# Fitting a nanobody to the lectin domain of killer cell lectin-like receptor 8

A surface that mixes aromatic rings with polar groups poses a double problem. A binder gains by shielding the rings from water, but it must also compensate the polar groups it buries along the way. The target here, the C-type lectin domain of mouse killer cell lectin-like receptor 8, presents such a site, with strands rich in aromatic residues beside a helix bearing phenylalanine, arginine and histidine.

Target sequence: GVKYWFCYGTKCYYFIMNKTTWSGCKANCQHYSVPIVKIEDEDELKFLQRHVILESYWIGLSYDKKKKEWAWIHNGQSKLDMKIKKMNFTSRGCVFLSKARIEDTDCNTPYYCICGKKL

Starting nanobody (VHH): QVQLQESGGGLVQPGGSLRLSCAASGFTIGSTSMSWVRQAPGEGREWVSTIYPGSNYKYYADSVKGRFTIARDNVKNTLYLLMDSLKSDDTAVYYCARYPSEKIGQIYWGQGTQVTVSS

Co-folded model of the target and the binder:
Amino acid sequence: GVKYWFCYGTKCYYFIMNKTTWSGCKANCQHYSVPIVKIEDEDELKFLQRHVILESYWIGLSYDKKKKEWAWIHNGQSKLDMKIKKMNFTSRGCVFLSKARIEDTDCNTPYYCICGKKL
Amino acid sequence: QVQLQESGGGLVQPGGSLRLSCAASGFTIGSTSMSWVRQAPGEGREWVSTIYPGSNYKYYADSVKGRFTIARDNVKNTLYLLMDSLKSDDTAVYYCARYPSEKIGQIYWGQGTQVTVSS
């Protein structure tokens, strides 16, 4: 389950330290009534990168093949969307976060999870 | 039964140092995420620093990075905030917060300790 959590500003962040697929993370976050994290802007991205260990974590961004675009959980927009469009992603399906970067990879890769919910 | 009691605040001149303590009872301090959070007069609470369960994962707000150090003593069951190079902007009530893994969503707060930096 959730190994640790904390709140910053108007959001709480929950870390599931059991590696699973992107869909597994989405389901595990929903079990606690918390969506897989949507990152709203560059400041939040940098904040989360400071708060992870040297490992990879699924976030709530995946490729929508019908719309041919990267989509956040709940289909909302983010101030990161321009940065995401400029990144050299390969349209392979799901995005993870690490201390150094965000990047796409095969959604079946086992990574940890970040769930995030507004208070 | 869970209790957090801050101490070590006081009046200090700019450039001075203080060590805040947060004595914990009812849980083992190394078992959960803990944070220092401060509240200046007329403002909301501002996150200062977080320490994760386990060793050596410590994170700081940009405003205090390089000046403040979070630490814990598992023998004394106490969290510390070592504050160096204090500025007038650091004047606030400082709270410790616990984020229990066994009760996701419930934050436990201490009563706070006043830090005043003035010439």
């Amino acid at each position: 389950g959730v190994k640790y959590w904390f709140c910053y500003g108007t959001k709480c962040y929950y870390f599931i330290m059991n590696k699973t697929t992107w869909s597994g993370c989405k389901a595990n976050c929903q079990h606690y009534s918390v969506p897989i994290v949507k990152i709203e802007d560059e400041d939040e991205l940098k904040f989360l990168q400071r708060h992870v260990i040297l490992e990879s974590y699924w976030i709530g961004l995946s490729y929508d093949k019908k719309k041919k675009e990267w989509a956040w959980i709940h289909n909302g927009q983010s101030k990161l969307d321009m940065k995401i469009k400029k990144m050299n992603f390969t349209s392979r399906g799901c995005v993870f976060l690490s201390k150094a970067r965000i990047e796409d990879t095969d959604c079946n890769t086992p990574y940890y999870c970040i769930c995030g919910k507004k208070l | 039964q869970v209790q957090l009691q801050e101490s070590g605040g006081g009046l200090v001149q700019p450039g001075g140092s203080l060590r805040l303590s947060c004595a914990a009872s009812g849980f083992t301090i190394g078992s959960t995420s803990m944070s220092w959070v401060r509240q200046a007069p007329g403002e909301g609470r501002e996150w200062v620093s977080t320490i994760y369960p386990g060793s050596n994962y410590k994170y700081y707000a940009d405003s205090v990075k390089g000046r403040f150090t979070i630490a814990r003593d598992n023998v004394k069951n106490t969290l510390y905030l070592l504050m160096d190079s204090l500025k007038s902007d650091d004047t606030a009530v400082y709270y410790c917060a616990r984020y229990p893994s066994e009760k996701i969503g419930q934050i436990y707060w201490g009563q706070g300790t006043q830090v005043t930096v003035s010439s």

Every structure and binding outcome here comes from computation, and none from measurement. Residues are numbered sequentially along each chain, without an antibody numbering scheme.

At the start, the binder's CDR3 loop lies against the target's strand around Trp5, while CDR2 and the framework reach the target's helix around His51. Each variant makes one swap in the best design so far.

## 1. Tyrosine in place of Ile104

The binder's Ile104, in CDR3, rests against target residues Val2, Trp5 and Tyr14. As long as tyrosine replaces it, the binder is predicted to underperform the starting design. The variant has no dependable pose from which to read new contacts. A long, flat ring probably fits poorly where a compact, branched side chain sat.

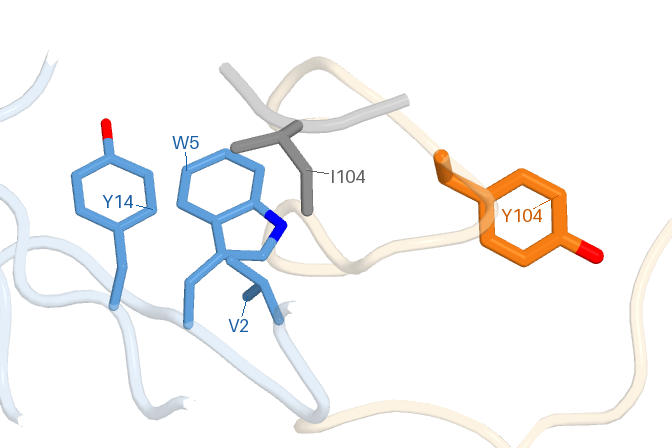
Tyrosine in place of Ile104, with the old side chain gray, the new one orange, and target residues Val2, Trp5 and Tyr14 blue. Dashes in these pictures mark polar contacts in a single prediction; the discussion ignores those that don't recur across predictions.

## 2. Methionine in place of Gly105

Next along CDR3, Gly105 only grazes the target's Trp5. The sequence containing methionine here is predicted to bind more loosely than the start. Its placement on the target is uncertain. Glycine's small size or backbone freedom may matter more than its slight contact suggests.

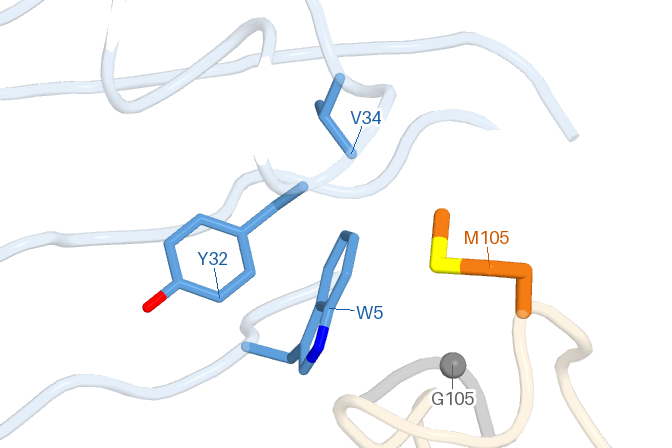
Methionine in place of Gly105, with target residues Trp5, Tyr32 and Val34.

## 3. Valine in place of Tyr99

Tyr99 of CDR3 lies across the target's Trp5, Phe6 and Cys7. Upon a swap to valine, the complex is expected to form less readily. No reliable binding geometry emerges. Valine is hydrophobic, but it is probably too short to cover the stretch of strand that the ring spans.

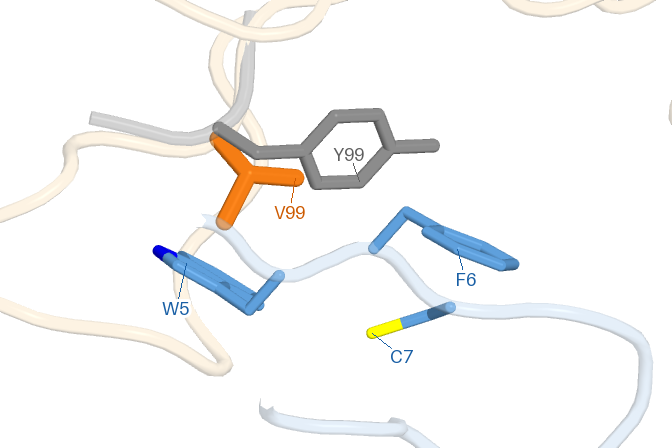
Valine in place of Tyr99, with target residues Trp5, Phe6 and Cys7.

## 4. Glutamate in place of Pro100

The backbone of Pro100, in CDR3, hydrogen-bonds to the target's Trp5. If glutamate is introduced, the prediction is impaired binding. The resulting pose is too uncertain to show whether the bond survives. Glutamate has the same backbone carbonyl, so the cost may lie in losing proline's rigidity or in bringing a charge near an aromatic surface.

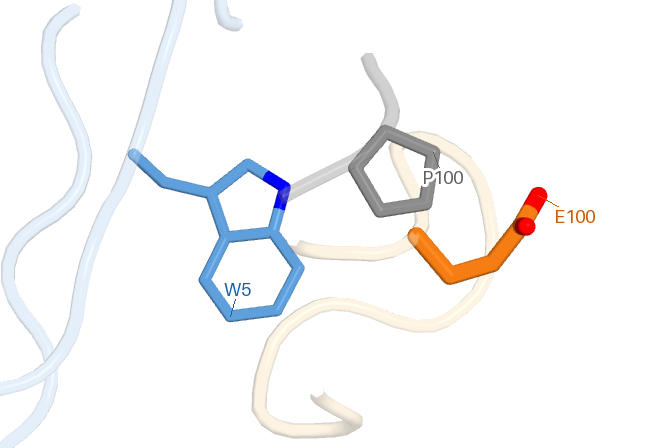
Glutamate in place of Pro100, with the target's Trp5.

## 5. Threonine in place of Ile104

This swap puts a smaller, more polar branched residue where the binder's Ile104 meets the target's Val2, Trp5 and Tyr14. With threonine included, the binder is expected to fall behind the starting design. Its new contacts cannot be assigned. Together with the tyrosine variant, this suggests that the position needs both a suitable shape and enough nonpolar surface.

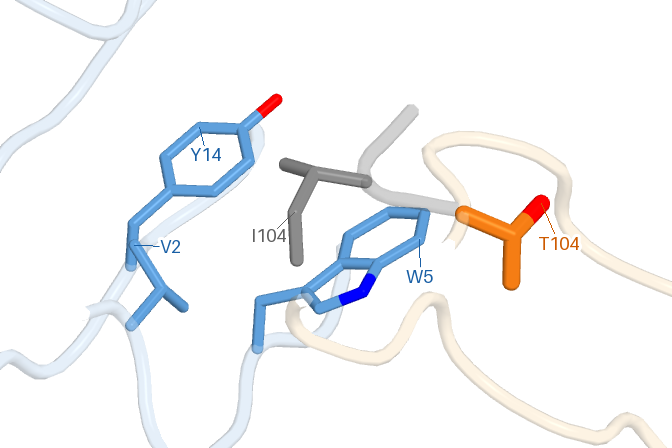
Threonine in place of Ile104, with target residues Val2, Trp5 and Tyr14.

## 6. Tryptophan in place of Lys103

Lys103 of CDR3 makes only glancing contact with the target's Trp5. The sequence containing tryptophan here is modelled as binding more loosely. It has no well-defined pose, and lysine's marginal contact does not explain the loss.

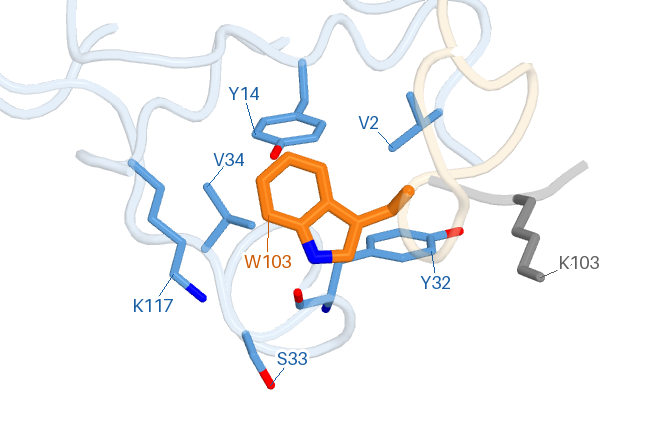
Tryptophan in place of Lys103, with target residues including Val2, Tyr14, Tyr32 and Lys117.

## 7. Aspartate in place of Gly105

A short, charged side chain now goes where the binder's Gly105 brushes the target's Trp5. Upon this swap, the complex is predicted to form less readily. The binder cannot be placed with confidence. Since acidic aspartate and nonpolar methionine both lose ground, the difficulty may be the presence of any side chain at this point in the loop.

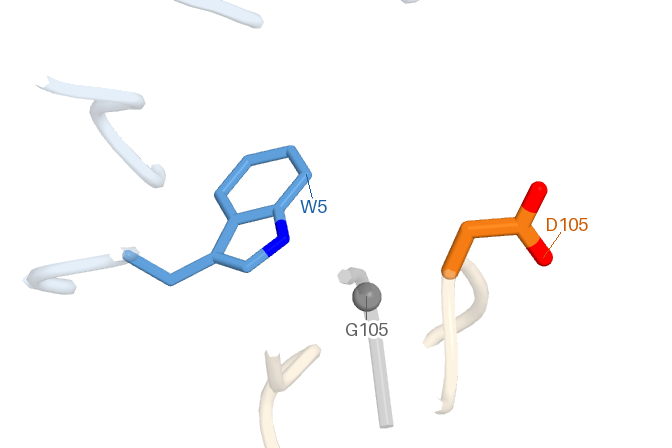
Aspartate in place of Gly105, with the target's Trp5.

## 8. Asparagine in place of Ser33

Ser33, in CDR1, lies just within reach of the target's Tyr4 and Trp5. If asparagine is introduced, the computed verdict is weaker binding, so the starting design remains the best so far. No trustworthy contacts are available. An amide needs partners at the proper distance and angle, and this one may not find them.

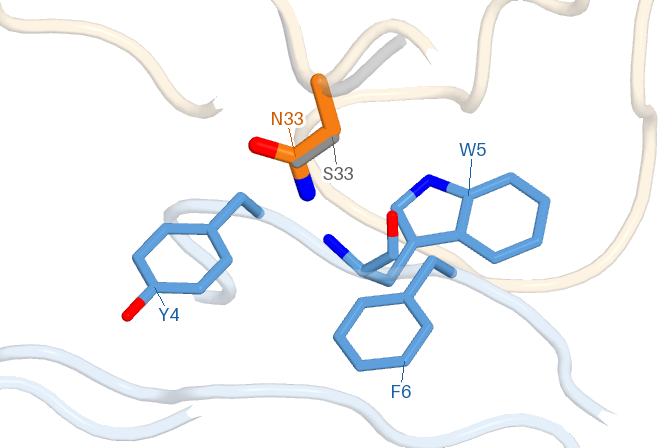
Asparagine in place of Ser33, with target residues Tyr4, Trp5 and Phe6.

## 9. Phenylalanine in place of Tyr52

Tyr52 of CDR2 sits against the target's Tyr4, Phe6 and His51, and hydrogen-bonds to the backbone of that histidine. As long as phenylalanine takes its place, the nanobody is predicted to outbind the starting design, and the swap is carried forward.

The new ring still touches the target's Tyr4 and Phe6 but gives up both interactions with His51. The hydroxyl's bond may not have repaid the cost of taking it out of water, or it may have held the ring in an awkward position.

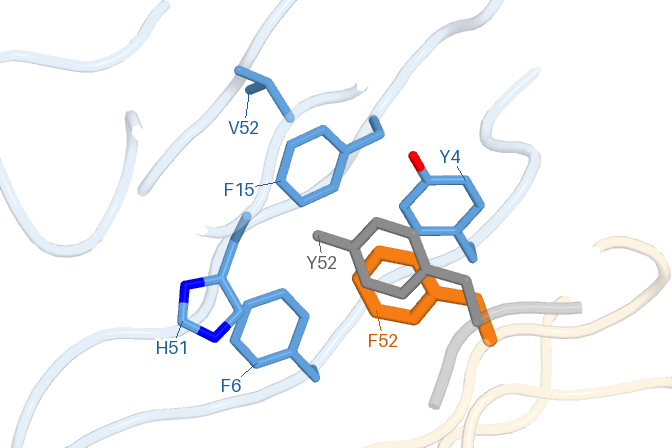
Phenylalanine in place of Tyr52, with target residues Tyr4, Phe6, Phe15, His51 and Val52.

## 10. Methionine in place of Gly105, alongside Phe52

In the binder carrying Phe52, Gly105 lightly touches the target's Trp5 and Tyr14. The sequence containing methionine is predicted to bind far more loosely than the best design so far. Again no clear pose results, which suggests that the change in CDR2 does not relieve the constraint on this part of CDR3.

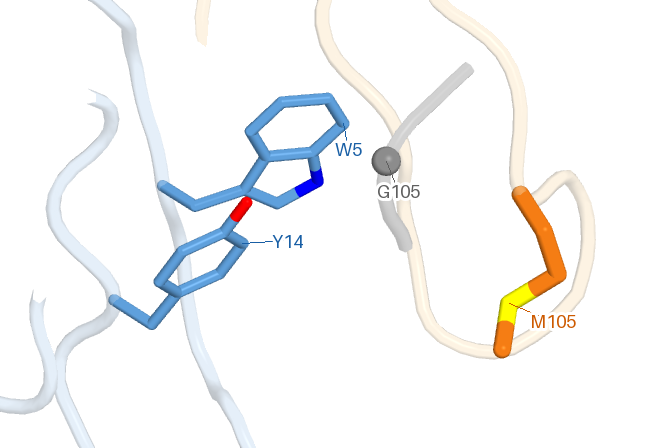
Methionine in place of Gly105, with target residues Trp5 and Tyr14.

## 11. Glutamine in place of Ser33

In the best design so far, the binder's Ser33 hydrogen-bonds to the backbone of the target's Trp5. Upon a swap to glutamine, the complex is expected to form far more readily. Gln33 is kept along with Phe52.

Glutamine bonds to the backbone of the target's Cys7, two residues along the strand, and the binder shifts its pose. Framework residue Trp47 leaves the target's Phe47 and His51 and meets its Gly9. The binder's Phe52 trades the target's Tyr4 for Phe47, and Tyr57 of CDR2 gains contact with the target's Arg50.

Glutamine is one methylene longer than asparagine, and that reach plausibly allows a bond that the shorter amide cannot make. The comparison is imperfect, because the asparagine variant still has tyrosine at binder position 52.

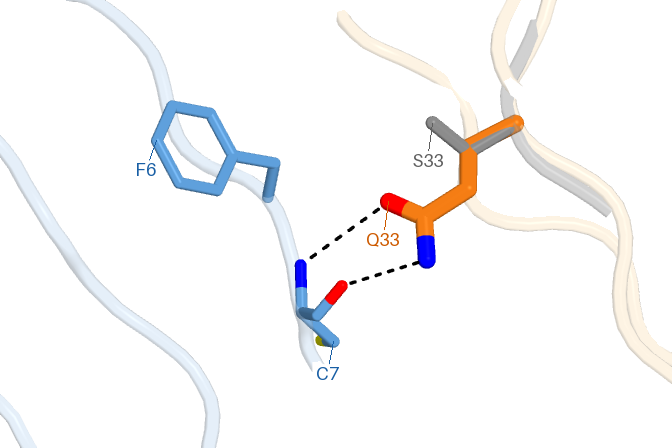
Glutamine in place of Ser33, with target residues Phe6 and Cys7.

## 12. Glutamate in place of Phe52

In the shifted pose, the binder's Phe52 nestles among the target's Phe6, Phe47 and His51. If glutamate is introduced, the prediction is severely impaired binding. No credible arrangement of the complex appears. A carboxylate is costly to remove from water, and this cluster of rings probably offers little in return.

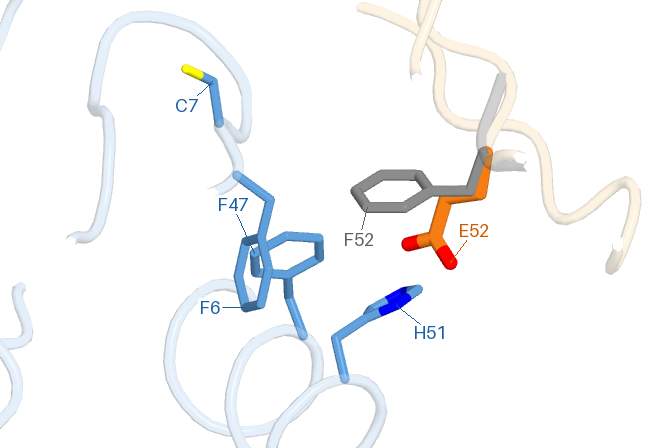
Glutamate in place of Phe52, with target residues Phe6, Cys7, Phe47 and His51.

## 13. Methionine in place of Phe52

Here a flexible thioether chain replaces the binder's ring between the target's Phe6, Phe47 and His51. With methionine included, the nanobody is expected to outbind the best design so far, and Met52 is carried forward with Gln33.

Methionine keeps all three partners, while the binder's Ile104 gains contact with the target's Lys3. The local contacts alone do not explain the improvement. A pliable nonpolar chain may conform better to the rings and let CDR3 settle closer.

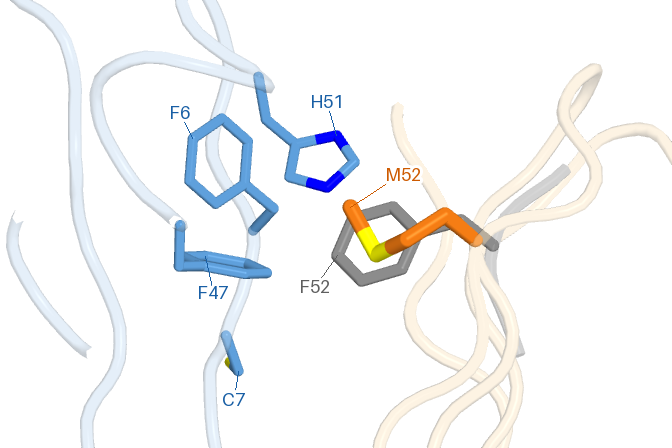
Methionine in place of Phe52, with target residues Phe6, Cys7, Phe47 and His51.

## 14. Tyrosine in place of Ile104, alongside Gln33 and Met52

The binder's Ile104 now touches the target's Val2, Lys3, Trp5 and Tyr14. The sequence containing tyrosine here is computed to bind far more loosely. Its position on the target is unresolved. The shifted pose apparently accommodates this ring no better than the original one.

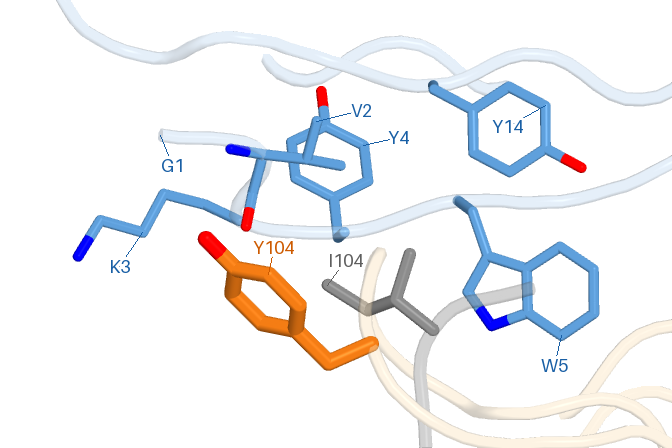
Tyrosine in place of Ile104, with target residues including Val2, Lys3, Trp5 and Tyr14.

## 15. Tryptophan in place of Ile107

Ile107 of CDR3 leans on the target's Trp5 and Leu119. Upon a swap to tryptophan, the complex is predicted to form far less readily. The new contacts cannot be established. Both side chains are hydrophobic, so the bulk and rigidity of the indole are the likelier obstacles.

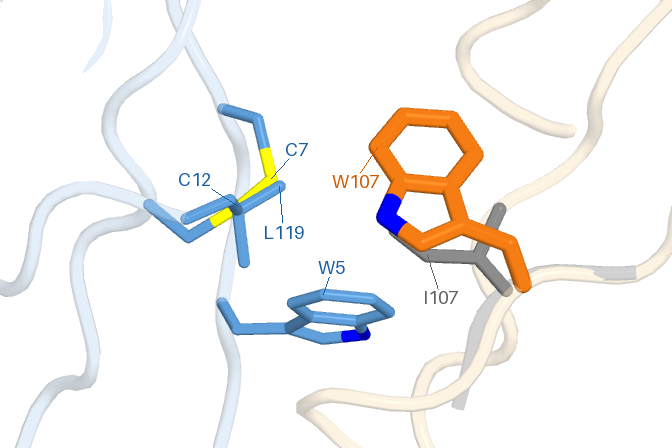
Tryptophan in place of Ile107, with target residues Trp5, Cys7, Cys12 and Leu119.

## 16. Lysine in place of Met52

The binder's Met52 bridges Phe6 on the target's strand and Phe47 and His51 on its helix. If lysine is introduced, the computed verdict is much weaker binding. No convincing pose remains. Lysine is long and flexible like methionine, so its charge is the probable cause. Taken with glutamate, it suggests that this spot disfavors charge of either sign.

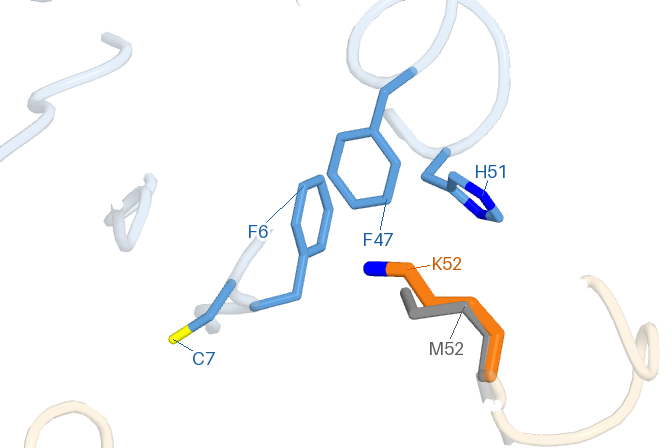
Lysine in place of Met52, with target residues Phe6, Cys7, Phe47 and His51.

## 17. Aspartate in place of Tyr59

Tyr59 of CDR2 presses against the target's Tyr8, Phe47 and His51, and hydrogen-bonds to its Arg50 and His51. As long as aspartate replaces it, the binder is predicted to fall far behind the best design so far. The bound geometry is uncertain. Aspartate could in principle pair with arginine, but it is probably too short and polar to replace the ring's broad contact.

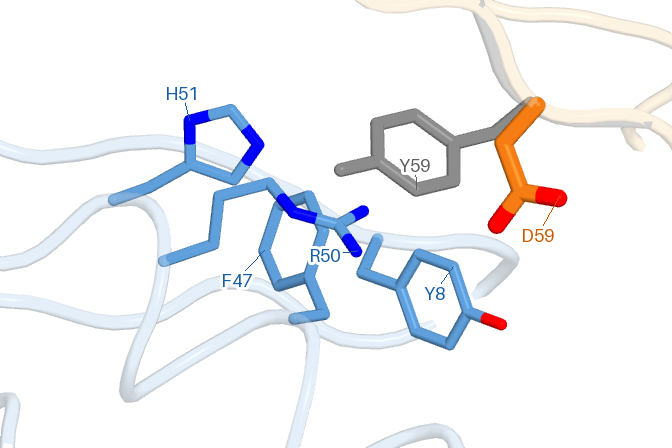
Aspartate in place of Tyr59, with target residues Tyr8, Phe47, Arg50 and His51.

## 18. Phenylalanine in place of Ile104

This swap puts a wholly nonpolar ring where the binder's Ile104 meets the target's Val2, Lys3, Trp5 and Tyr14. The sequence containing phenylalanine is expected to bind far more loosely. It yields no reliable pose. Because the ring fares badly with or without a hydroxyl, its size and shape are the likely trouble.

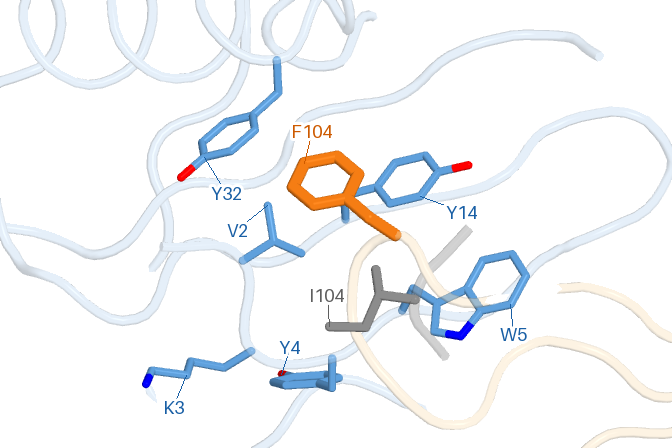
Phenylalanine in place of Ile104, with target residues including Val2, Lys3, Trp5 and Tyr14.

## What the predictions favor

The best design overall is variant 13, with glutamine in place of Ser33 and methionine in place of Tyr52. It is predicted to bind far better than the start, and its interface is modelled with confidence.

Final sequence: QVQLQESGGGLVQPGGSLRLSCAASGFTIGSTQMSWVRQAPGEGREWVSTIMPGSNYKYYADSVKGRFTIARDNVKNTLYLLMDSLKSDDTAVYYCARYPSEKIGQIYWGQGTQVTVSS

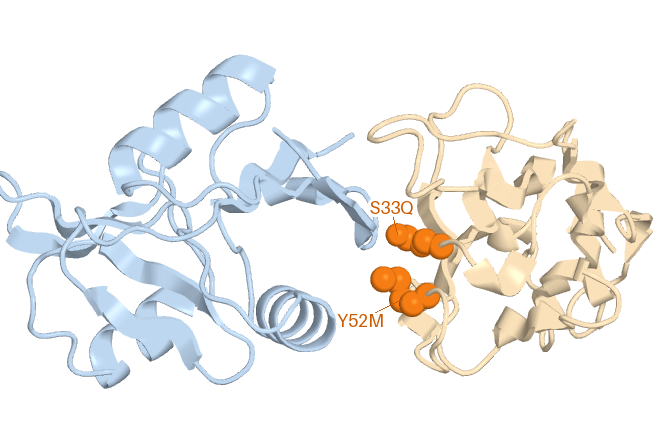
The whole final complex, with the target pale blue, the binder pale orange, and the binder's Gln33 and Met52 side chains as orange spheres.

Along the target's strand, the predictions favor hydrogen bonds from the binder's Gln33 to the backbone of Cys7, and from the backbone of the binder's Pro100 to Trp5. Around that tryptophan, they favor a CDR3 with a tyrosine ring at 99, compact isoleucines at 104 and 107, and glycine at 105.

Toward the target's helix, they favor a nonpolar side chain at binder position 52, with flexible methionine the best of those tried. The binder's Tyr59 supplies both aromatic contact and hydrogen bonds there, and its Tyr57 adds contact with the target's Arg50 and His51.

The swaps to avoid in the binder, on this evidence, bring charge to 52, 59 or 100, bulky rings to 103, 104 or 107, smaller residues to 99 or 104, asparagine to 33, or a side chain to 105. Overall, the predictions favor closely fitted nonpolar contact with this target's rings, with polar groups placed where they can comfortably reach a partner.